Minibinder design review for a Poribacteria sulfurtransferase

The target is a sulfurtransferase from Poribacteria bacterium.

Target sequence: MLYFLKTRFGGQLRQNPFKSNQQVSTLWRKTMPLKTLAELVAEAKANVGHISTDELTETEESVIIIDVRDEPDYDEEHLPNAVSLPRGYLELDIDEIVSDAETHIVTYCGGGTRATLSAHTLKNMGYENVSVLTGGFRGWKAEGLPTEASEE

Starting minibinder: SRRRRHRILVQQASQILAAKVKFMWIIRKRKRGDPKADKESRNLHRILERNIAEVEALLEEFKDSEDKEFLKKLRKNLKAFKELLEELEKLNQ

Computed backbone of the complex, before any changes:
């Protein structure tokens, strides 16, 4: 006997035909547990680079800084020399902006979650040198570092 | 110092790269009919003018420097900024 499958049972497991669609729905939902945000972020963090505000401001390497926040946040205030590429358009547009796989790309968002997921996506696309700014825009501002805005 | 001159050149390389990326982004936004392209063009114009003024000030500051390679790289970077500004102005015609 196996409880689920082999020996018993088929028919006696169905008790209410009005609800048979609901019972079938329960069956297919049971087989696919959802991955949490924390699990996605942990996986992404293990596969991307990380750069502090001190490292970014003191770097002797040219970098492209990508703001993955929504465009209104970028327009209001962003890191100097940052380029707006919101997370929802990242895969669609990145190859028009950065074609060299070895270019050092630094992603940031408000705190780091969207930027970490974005950096992992870029790594999966073949960009070899992708780092996340630790602390994001909020950390940058908290350290009193300069910012830019788009003109109205 | 030699460290300061190196950091200047690294900063300018990043500024040139960022300006080129922003220029390409403006072209794409115009192809899509995105009204923000005009704002981004005005912003890039202001940034390039600032970059040019900064490099011109550095050339004056270091005009008597014995580091001739640094001066050559500054002039190369000034040319790059001016060419980008010229291309941006053509795009706006």
């Amino acid at each position: 006997m196996l409880y689920f499958l082999k020996t018993r049972f088929g028919g006696q497991l169905r008790q209410n035909p009005f609800k048979s669609n609901q019972q079938v729905s329960t069956l297919w939902r049971k087989t696919m547990p959802l991955k949490t945000l924390a699990e996605l972020v942990a996986e992404a963090k293990a596969n991307v680079g990380h750069i502090s505000t001190d490292e970014l401001t003191e770097t002797e390497e040219s970098v492209i800084i990508i703001d993955v926040r929504d465009e209104p946040d970028y327009d209001e205030e962003h890191l100097p020399n940052a380029v707006s590429l919101p997370r929802g358009y990242l895969e669609l547009d990145i190859d028009e902006i950065v074609s060299d796989a070895e270019t050092h790309i630094v992603t940031y968002c408000g705190g780091g979650t969207r930027a970490t997921l974005s950096a992992h996506t870029l790594k999966n696309m073949g960009y070899e040198n992708v780092s996340v700014l630790t602390g994001g825009f909020r950390g940058w501002k908290a350290e009193g570092l300069p910012t830019e805005a788009s003109e109205e | 110092s030699r460290r300061r001159r190196h950091r200047i050149l690294v900063q300018q390389a990043s500024q040139i790269l960022a300006a080129k990326v922003k220029f390409m982004w403006i072209i794409r936004k115009r192809k899509r009919g995105d009204p923000k392209a005009d704002k981004e063009s005005r912003n890039l114009h202001r940034i390039l003018e600032r970059n040019i003024a900064e490099v011109e000030a550095l050339l004056e500051e270091f005009k008597d420097s014995e580091d001739k390679e640094f001066l050559k790289k500054l002039r190369k970077n000034l040319k790059a900024f001016k060419e980008l500004l010229e291309e941006l102005e053509k795009l706006n015609q």

Every structure and every effect on binding described here is a computational prediction rather than a measurement.

The first candidate changes binder valine 21 to asparagine, and predicted binding worsens. On the binder's first helix, Val21 rests against a hydrophobic patch formed by the target's Ile64, Val83 and Ile97. With Asn21 the binder cannot be placed reliably, so there are no new contacts to compare. A polar amide plausibly suits this patch poorly, since those side chains offer it no hydrogen bonds. The starting design remains the running best.

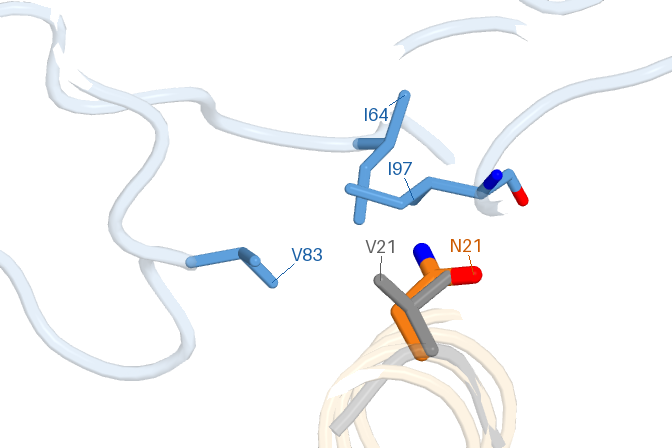
Valine 21 to asparagine, overlaid on the earlier pose, with the old side chain in gray, the new one in orange and target Ile64, Val83 and Ile97 in blue. Here and below, any dashes link polar atoms that lie close in one sampled model; the description keeps to bonds found in a majority of the models.

Valine 21 to alanine is flagged as probably tighter than the running best in the prediction. Ala21 gives up the target's Ile64 but still meets Val83 and Ile97. Because the smaller residue does better while touching less, a reasonable inference is that space is limited and a methyl group lets the helix sit more comfortably. Ala21 is carried forward.

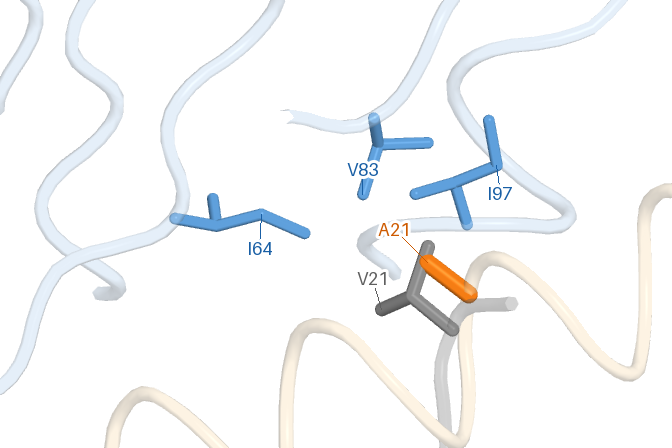
Valine 21 to alanine, beside target Ile64, Val83 and Ile97.

Alanine 13 to glycine: computed binding improves over the running best. Either residue at this first-helix position only grazes the target's Ser62, so the local contact does not explain the gain. Nearby, binder His6 trades packing against target Glu60 for a hydrogen bond, while binder Val10 gains contact with target Thr59 and a backbone hydrogen bond to Ser62. Binder Asn43 loses contact with target Ser150. Removing the methyl may let this end of the helix settle against the target's loop. Gly13 is kept.

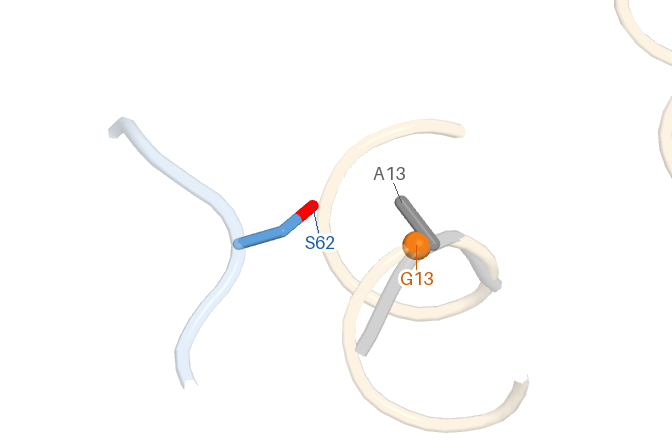
Alanine 13 to glycine, next to target Ser62.

With alanine 21 to valine, which restores the starting residue, modelled binding worsens sharply. Val21 touches target Val83 and Ile97 as alanine does, but the binder shifts. Its Ser14 and Leu17 pick up contacts with target Asn81 and Ile97, respectively, while the hydrogen bonds and Thr59 contact that arrived with Gly13 disappear. This again suggests that branched valine is too bulky here. Ala21 stays.

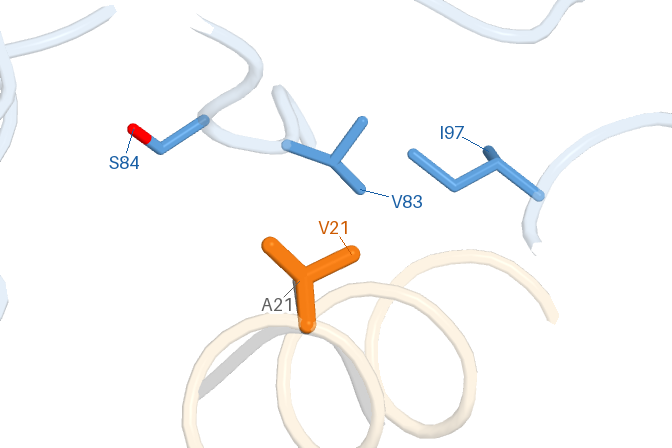
Alanine 21 to valine, with the old binder overlaid on the new pose, near target Val83, Ser84 and Ile97.

For valine 10 to histidine, the prediction flags much looser binding than the running best. On the first helix, Val10 lies against the target's Thr59, Glu60 and Glu61. His10 keeps both glutamate contacts and the backbone hydrogen bond to target Ser62, but loses Thr59. It also forms a hydrogen bond to the backbone of Glu60, while binder His6 loses one. The polar ring may fit this loop less well than an aliphatic side chain, and the mutation is dropped.

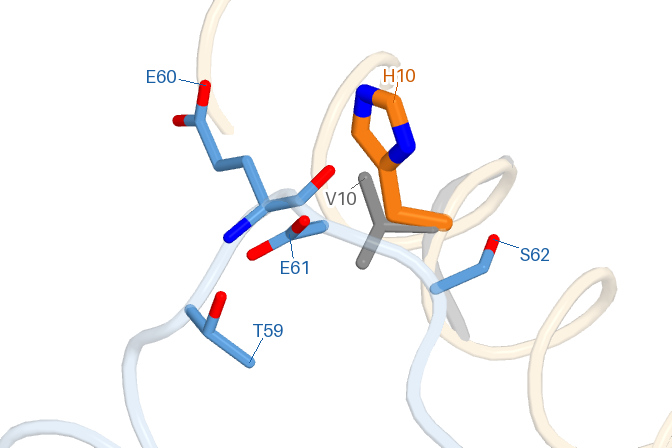
Valine 10 to histidine, along target Thr59, Glu60, Glu61 and Ser62.

Valine 10 to isoleucine: predicted binding holds about steady. Ile10 retains the contacts with target Glu60, Glu61 and Ser62, while binder Arg7 reaches target Glu58 and binder Arg32 reaches target Tyr89. The Thr59 contact and the bond from binder His6 to the Glu60 backbone vanish here too, so those losses alone are unlikely to explain the histidine result. The running best keeps Val10.

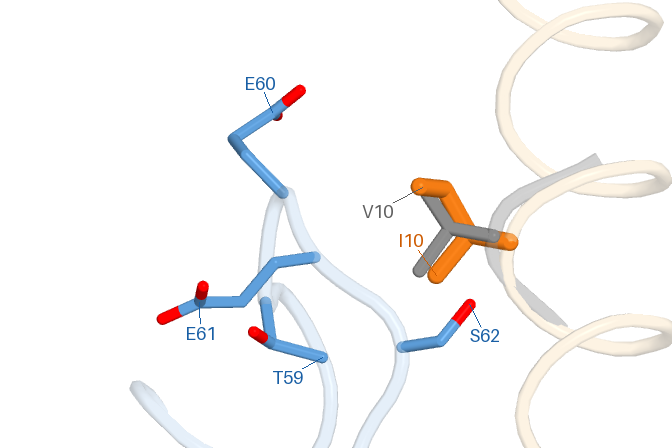
Valine 10 to isoleucine, along target Thr59, Glu60, Glu61 and Ser62.

With lysine 22 to tyrosine and arginine 42 to lysine together, binding is expected to worsen greatly. In the running best, Lys22 on the first helix leans on target Val83, and Arg42 on the second has no consistent partner on the target. This candidate yields no dependable bound structure. A bulky ring at the interface is the likelier culprit, but neither mutation is tested alone, and neither is kept.

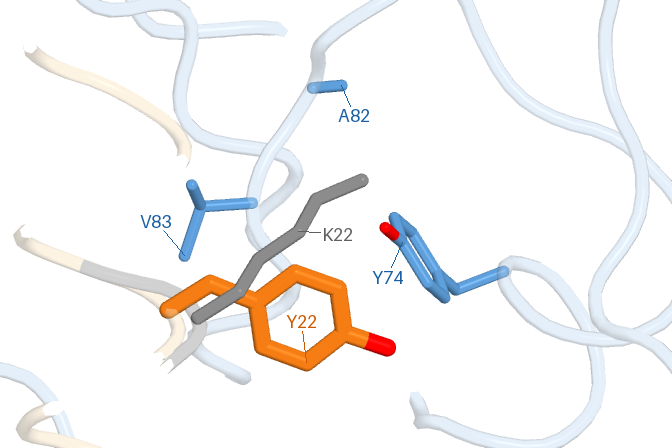
Lysine 22 to tyrosine, with target Tyr74, Ala82 and Val83.

Alanine 18 to phenylalanine is flagged as probably indistinguishable from the running best in predicted binding. Ala18, on the first helix, touches target Asn81, and the ring extends that contact to Ala82 and Val83. Binder Lys36 gains a salt bridge to target Glu71. However, the binder's Val10 and Lys22 lose their packing on target Thr59 and Val83, and its Trp25 loses a hydrogen bond to target Ser84. The gains and losses may cancel, and Ala18 remains.

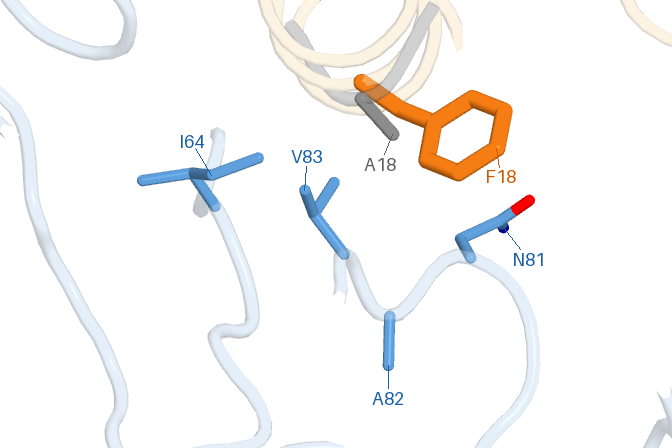
Alanine 18 to phenylalanine, beside target Ile64, Asn81, Ala82 and Val83.

Tryptophan 25 to leucine: modelled binding improves greatly over the running best. Trp25, on the first helix, contacts the target's Ser84, Leu85 and Ile97 and donates a hydrogen bond to the Ser84 backbone. Leu25 gives up that bond and sits against target Asp93 and Ile97. Elsewhere, binder Arg32 meets target Tyr89, and binder Glu40 is no longer near the like-charged target Asp75. A compact hydrophobic side chain appears to fit well enough to outweigh the lost bond. Leu25 is carried forward.

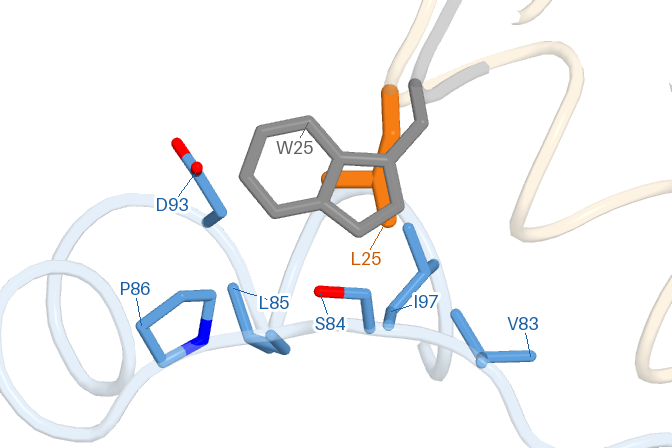
Tryptophan 25 to leucine, among target Val83, Ser84, Leu85, Pro86, Asp93 and Ile97.

With arginine 32 to glutamine and lysine 36 to arginine, computed binding improves. On the first helix, Arg32 touches target Tyr89 and forms a salt bridge with Asp93, whereas Gln32 makes no lasting contact. On the second, Arg36 keeps the lysine's salt bridges to target Glu71 and Asp75 and adds packing against Glu71. Binder Lys39 gains a salt bridge to target Glu152, and binder Asp34 no longer sits near Glu71. Arginine's broad charged group may suit this acidic helix, but the credit belongs to the pair, and both mutations are kept.

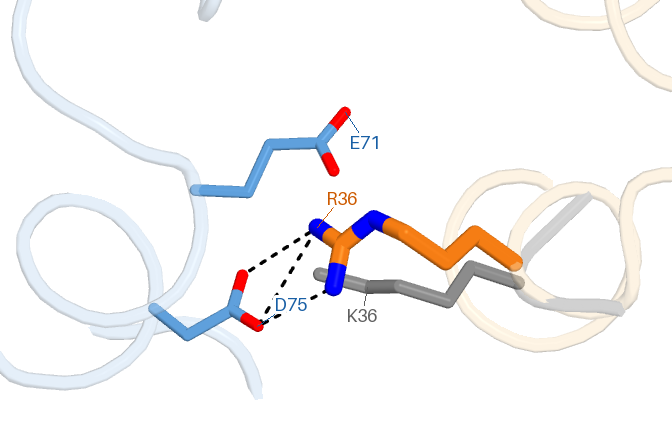
Lysine 36 to arginine, facing target Glu71 and Asp75.

Histidine 6 to asparagine is flagged as probably level with the running best in modelled binding. His6, early in the first helix, hydrogen bonds to target Glu60, while Asn6 finds no stable partner. That bond therefore seems to contribute little. His6 is retained.

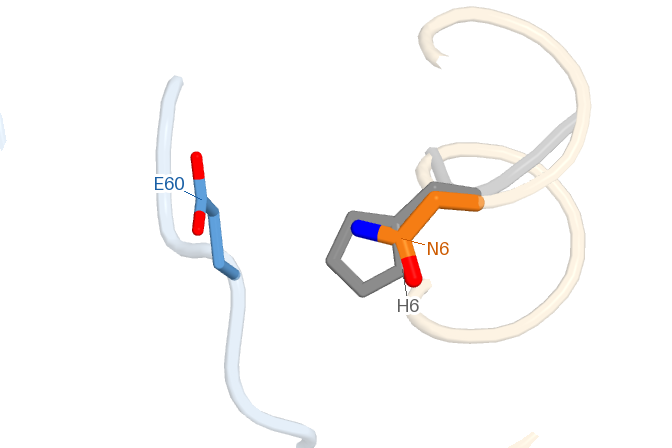
Histidine 6 to asparagine, near target Glu60.

Methionine 24 to leucine: expected binding is roughly unchanged. Met24 on the first helix only brushes target Glu96 and Ile97, and Leu24 makes firmer contact with Ile97. Either hydrophobic side chain seems adequate here, and Met24 stays.

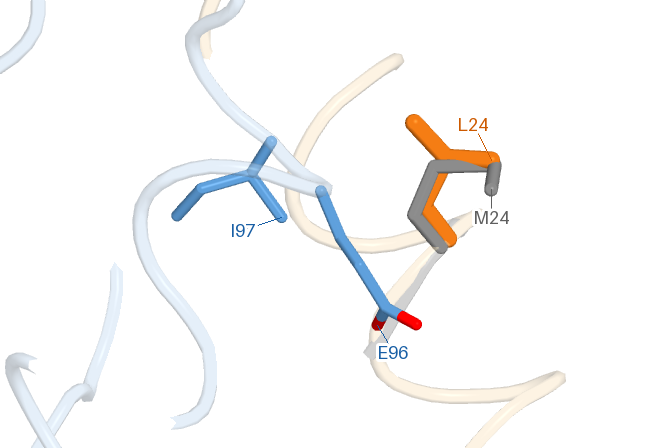
Methionine 24 to leucine, beside target Glu96 and Ile97.

With lysine 29 to arginine and lysine 39 to arginine, predicted binding worsens. Arg29 on the first helix preserves the salt bridge to target Glu71. On the second helix, Lys39 bridges target Asp75 and Glu152, but Arg39 leaves Glu152 and pairs with Glu71 and Asp75. Binder Asn43 also loses target Ser150. Charge may be gathering around the already partnered Glu71 at the expense of the target's C-terminal stretch, though the two effects cannot be separated. Both lysines remain.

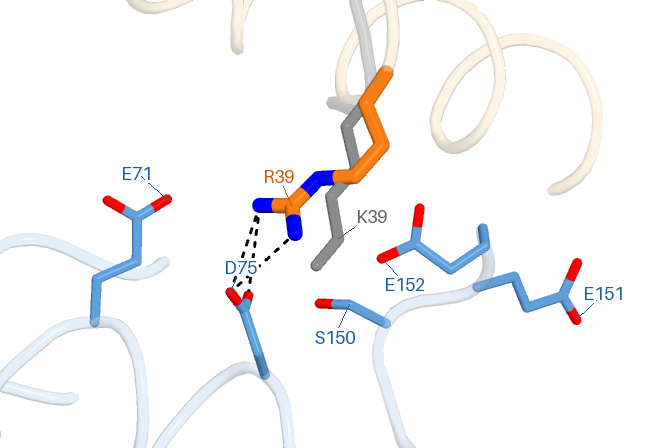
Lysine 39 to arginine, with target Glu71, Asp75, Ser150, Glu151 and Glu152.

For alanine 18 to valine with glutamate 40 to tyrosine, the prediction is probably looser binding than the running best. Val18 adds target Ile64 to the Asn81 contact. On the second helix, Tyr40 removes a negative charge near target Glu71, lies against Glu71 and Asp75, and hydrogen bonds to Asp75. Binder Ser14 gains a backbone hydrogen bond to target Asn81. Against this, binder Leu17 and Ala21 lose target Val63 and Val83, respectively, and binder Arg36 loses its salt bridge to Asp75. The added bulk may displace more valuable contacts. Neither mutation is kept.

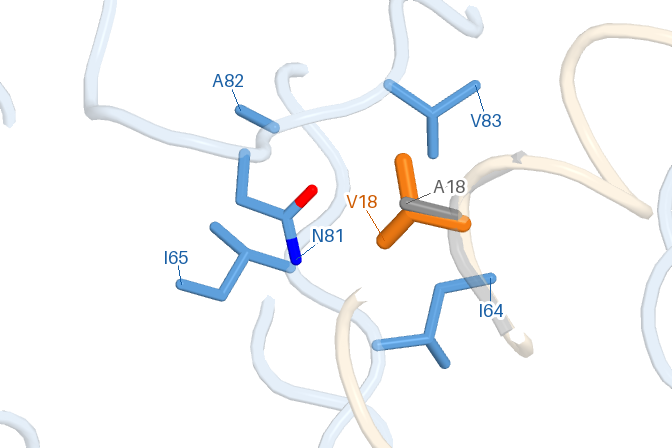
Alanine 18 to valine, among target Ile64, Ile65, Asn81, Ala82 and Val83.

Lysine 39 to leucine: computed binding holds about steady. Leu39 still touches target Glu152 but cannot form the salt bridges to it and Asp75. Binder Arg42 now pairs with Glu152, which may compensate. A positive charge at position 39 thus appears dispensable, although the running best keeps Lys39.

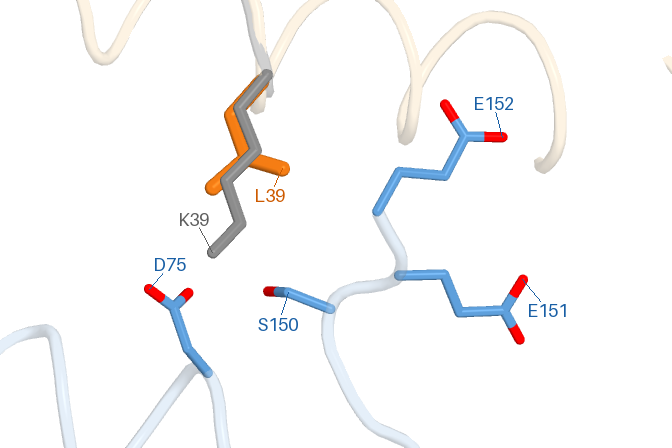
Lysine 39 to leucine, with target Asp75, Ser150, Glu151 and Glu152.

The best design overall carries Gly13, Ala21, Leu25, Gln32 and Arg36. Its predicted binding is far better than that of the start, and its interface is modelled with confidence.

Final sequence: SRRRRHRILVQQGSQILAAKAKFMLIIRKRKQGDPRADKESRNLHRILERNIAEVEALLEEFKDSEDKEFLKKLRKNLKAFKELLEELEKLNQ

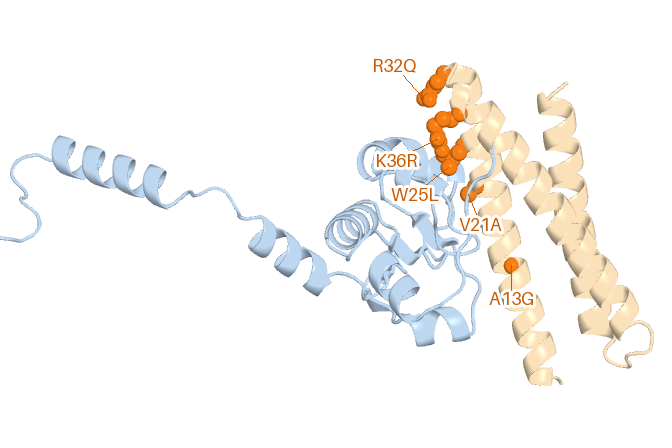
The whole final complex, with the target in pale blue, the binder in pale orange and the side chains that differ from the start as orange spheres.

Against this target, the predictions favor a first helix with compact side chains on its binding face: alanine at 21 against target Val83 and Ile97, leucine at 25 against target Asp93 and Ile97, glycine at 13 beside target Ser62, and valine or isoleucine at 10 along target Glu60 and Glu61. Binder Ser14 and Lys22 add hydrogen bonds to the target's backbone. Binder positions 6, 18, 24 and 39 each tolerate the single mutation tried there.

The favored design also meets the target's acidic surface with positive charge. Binder Arg28 pairs with target Asp93 and Glu96, binder Lys29 and Arg36 cover target Glu71 and Asp75 between them, and binder Arg46 and Arg50 reach target Glu151 and Glu148. None of these positions is tested alone, and Arg36 is supported only alongside Gln32.

The predictions argue against asparagine or valine at binder position 21, histidine at 10 and tryptophan at 25. They also disfavor Tyr22 with Lys42, Arg29 with Arg39, and Val18 with Tyr40, each judged only as a pair. Overall, they favor a close, uncrowded fit over larger side chains that add contacts while disturbing their neighbors.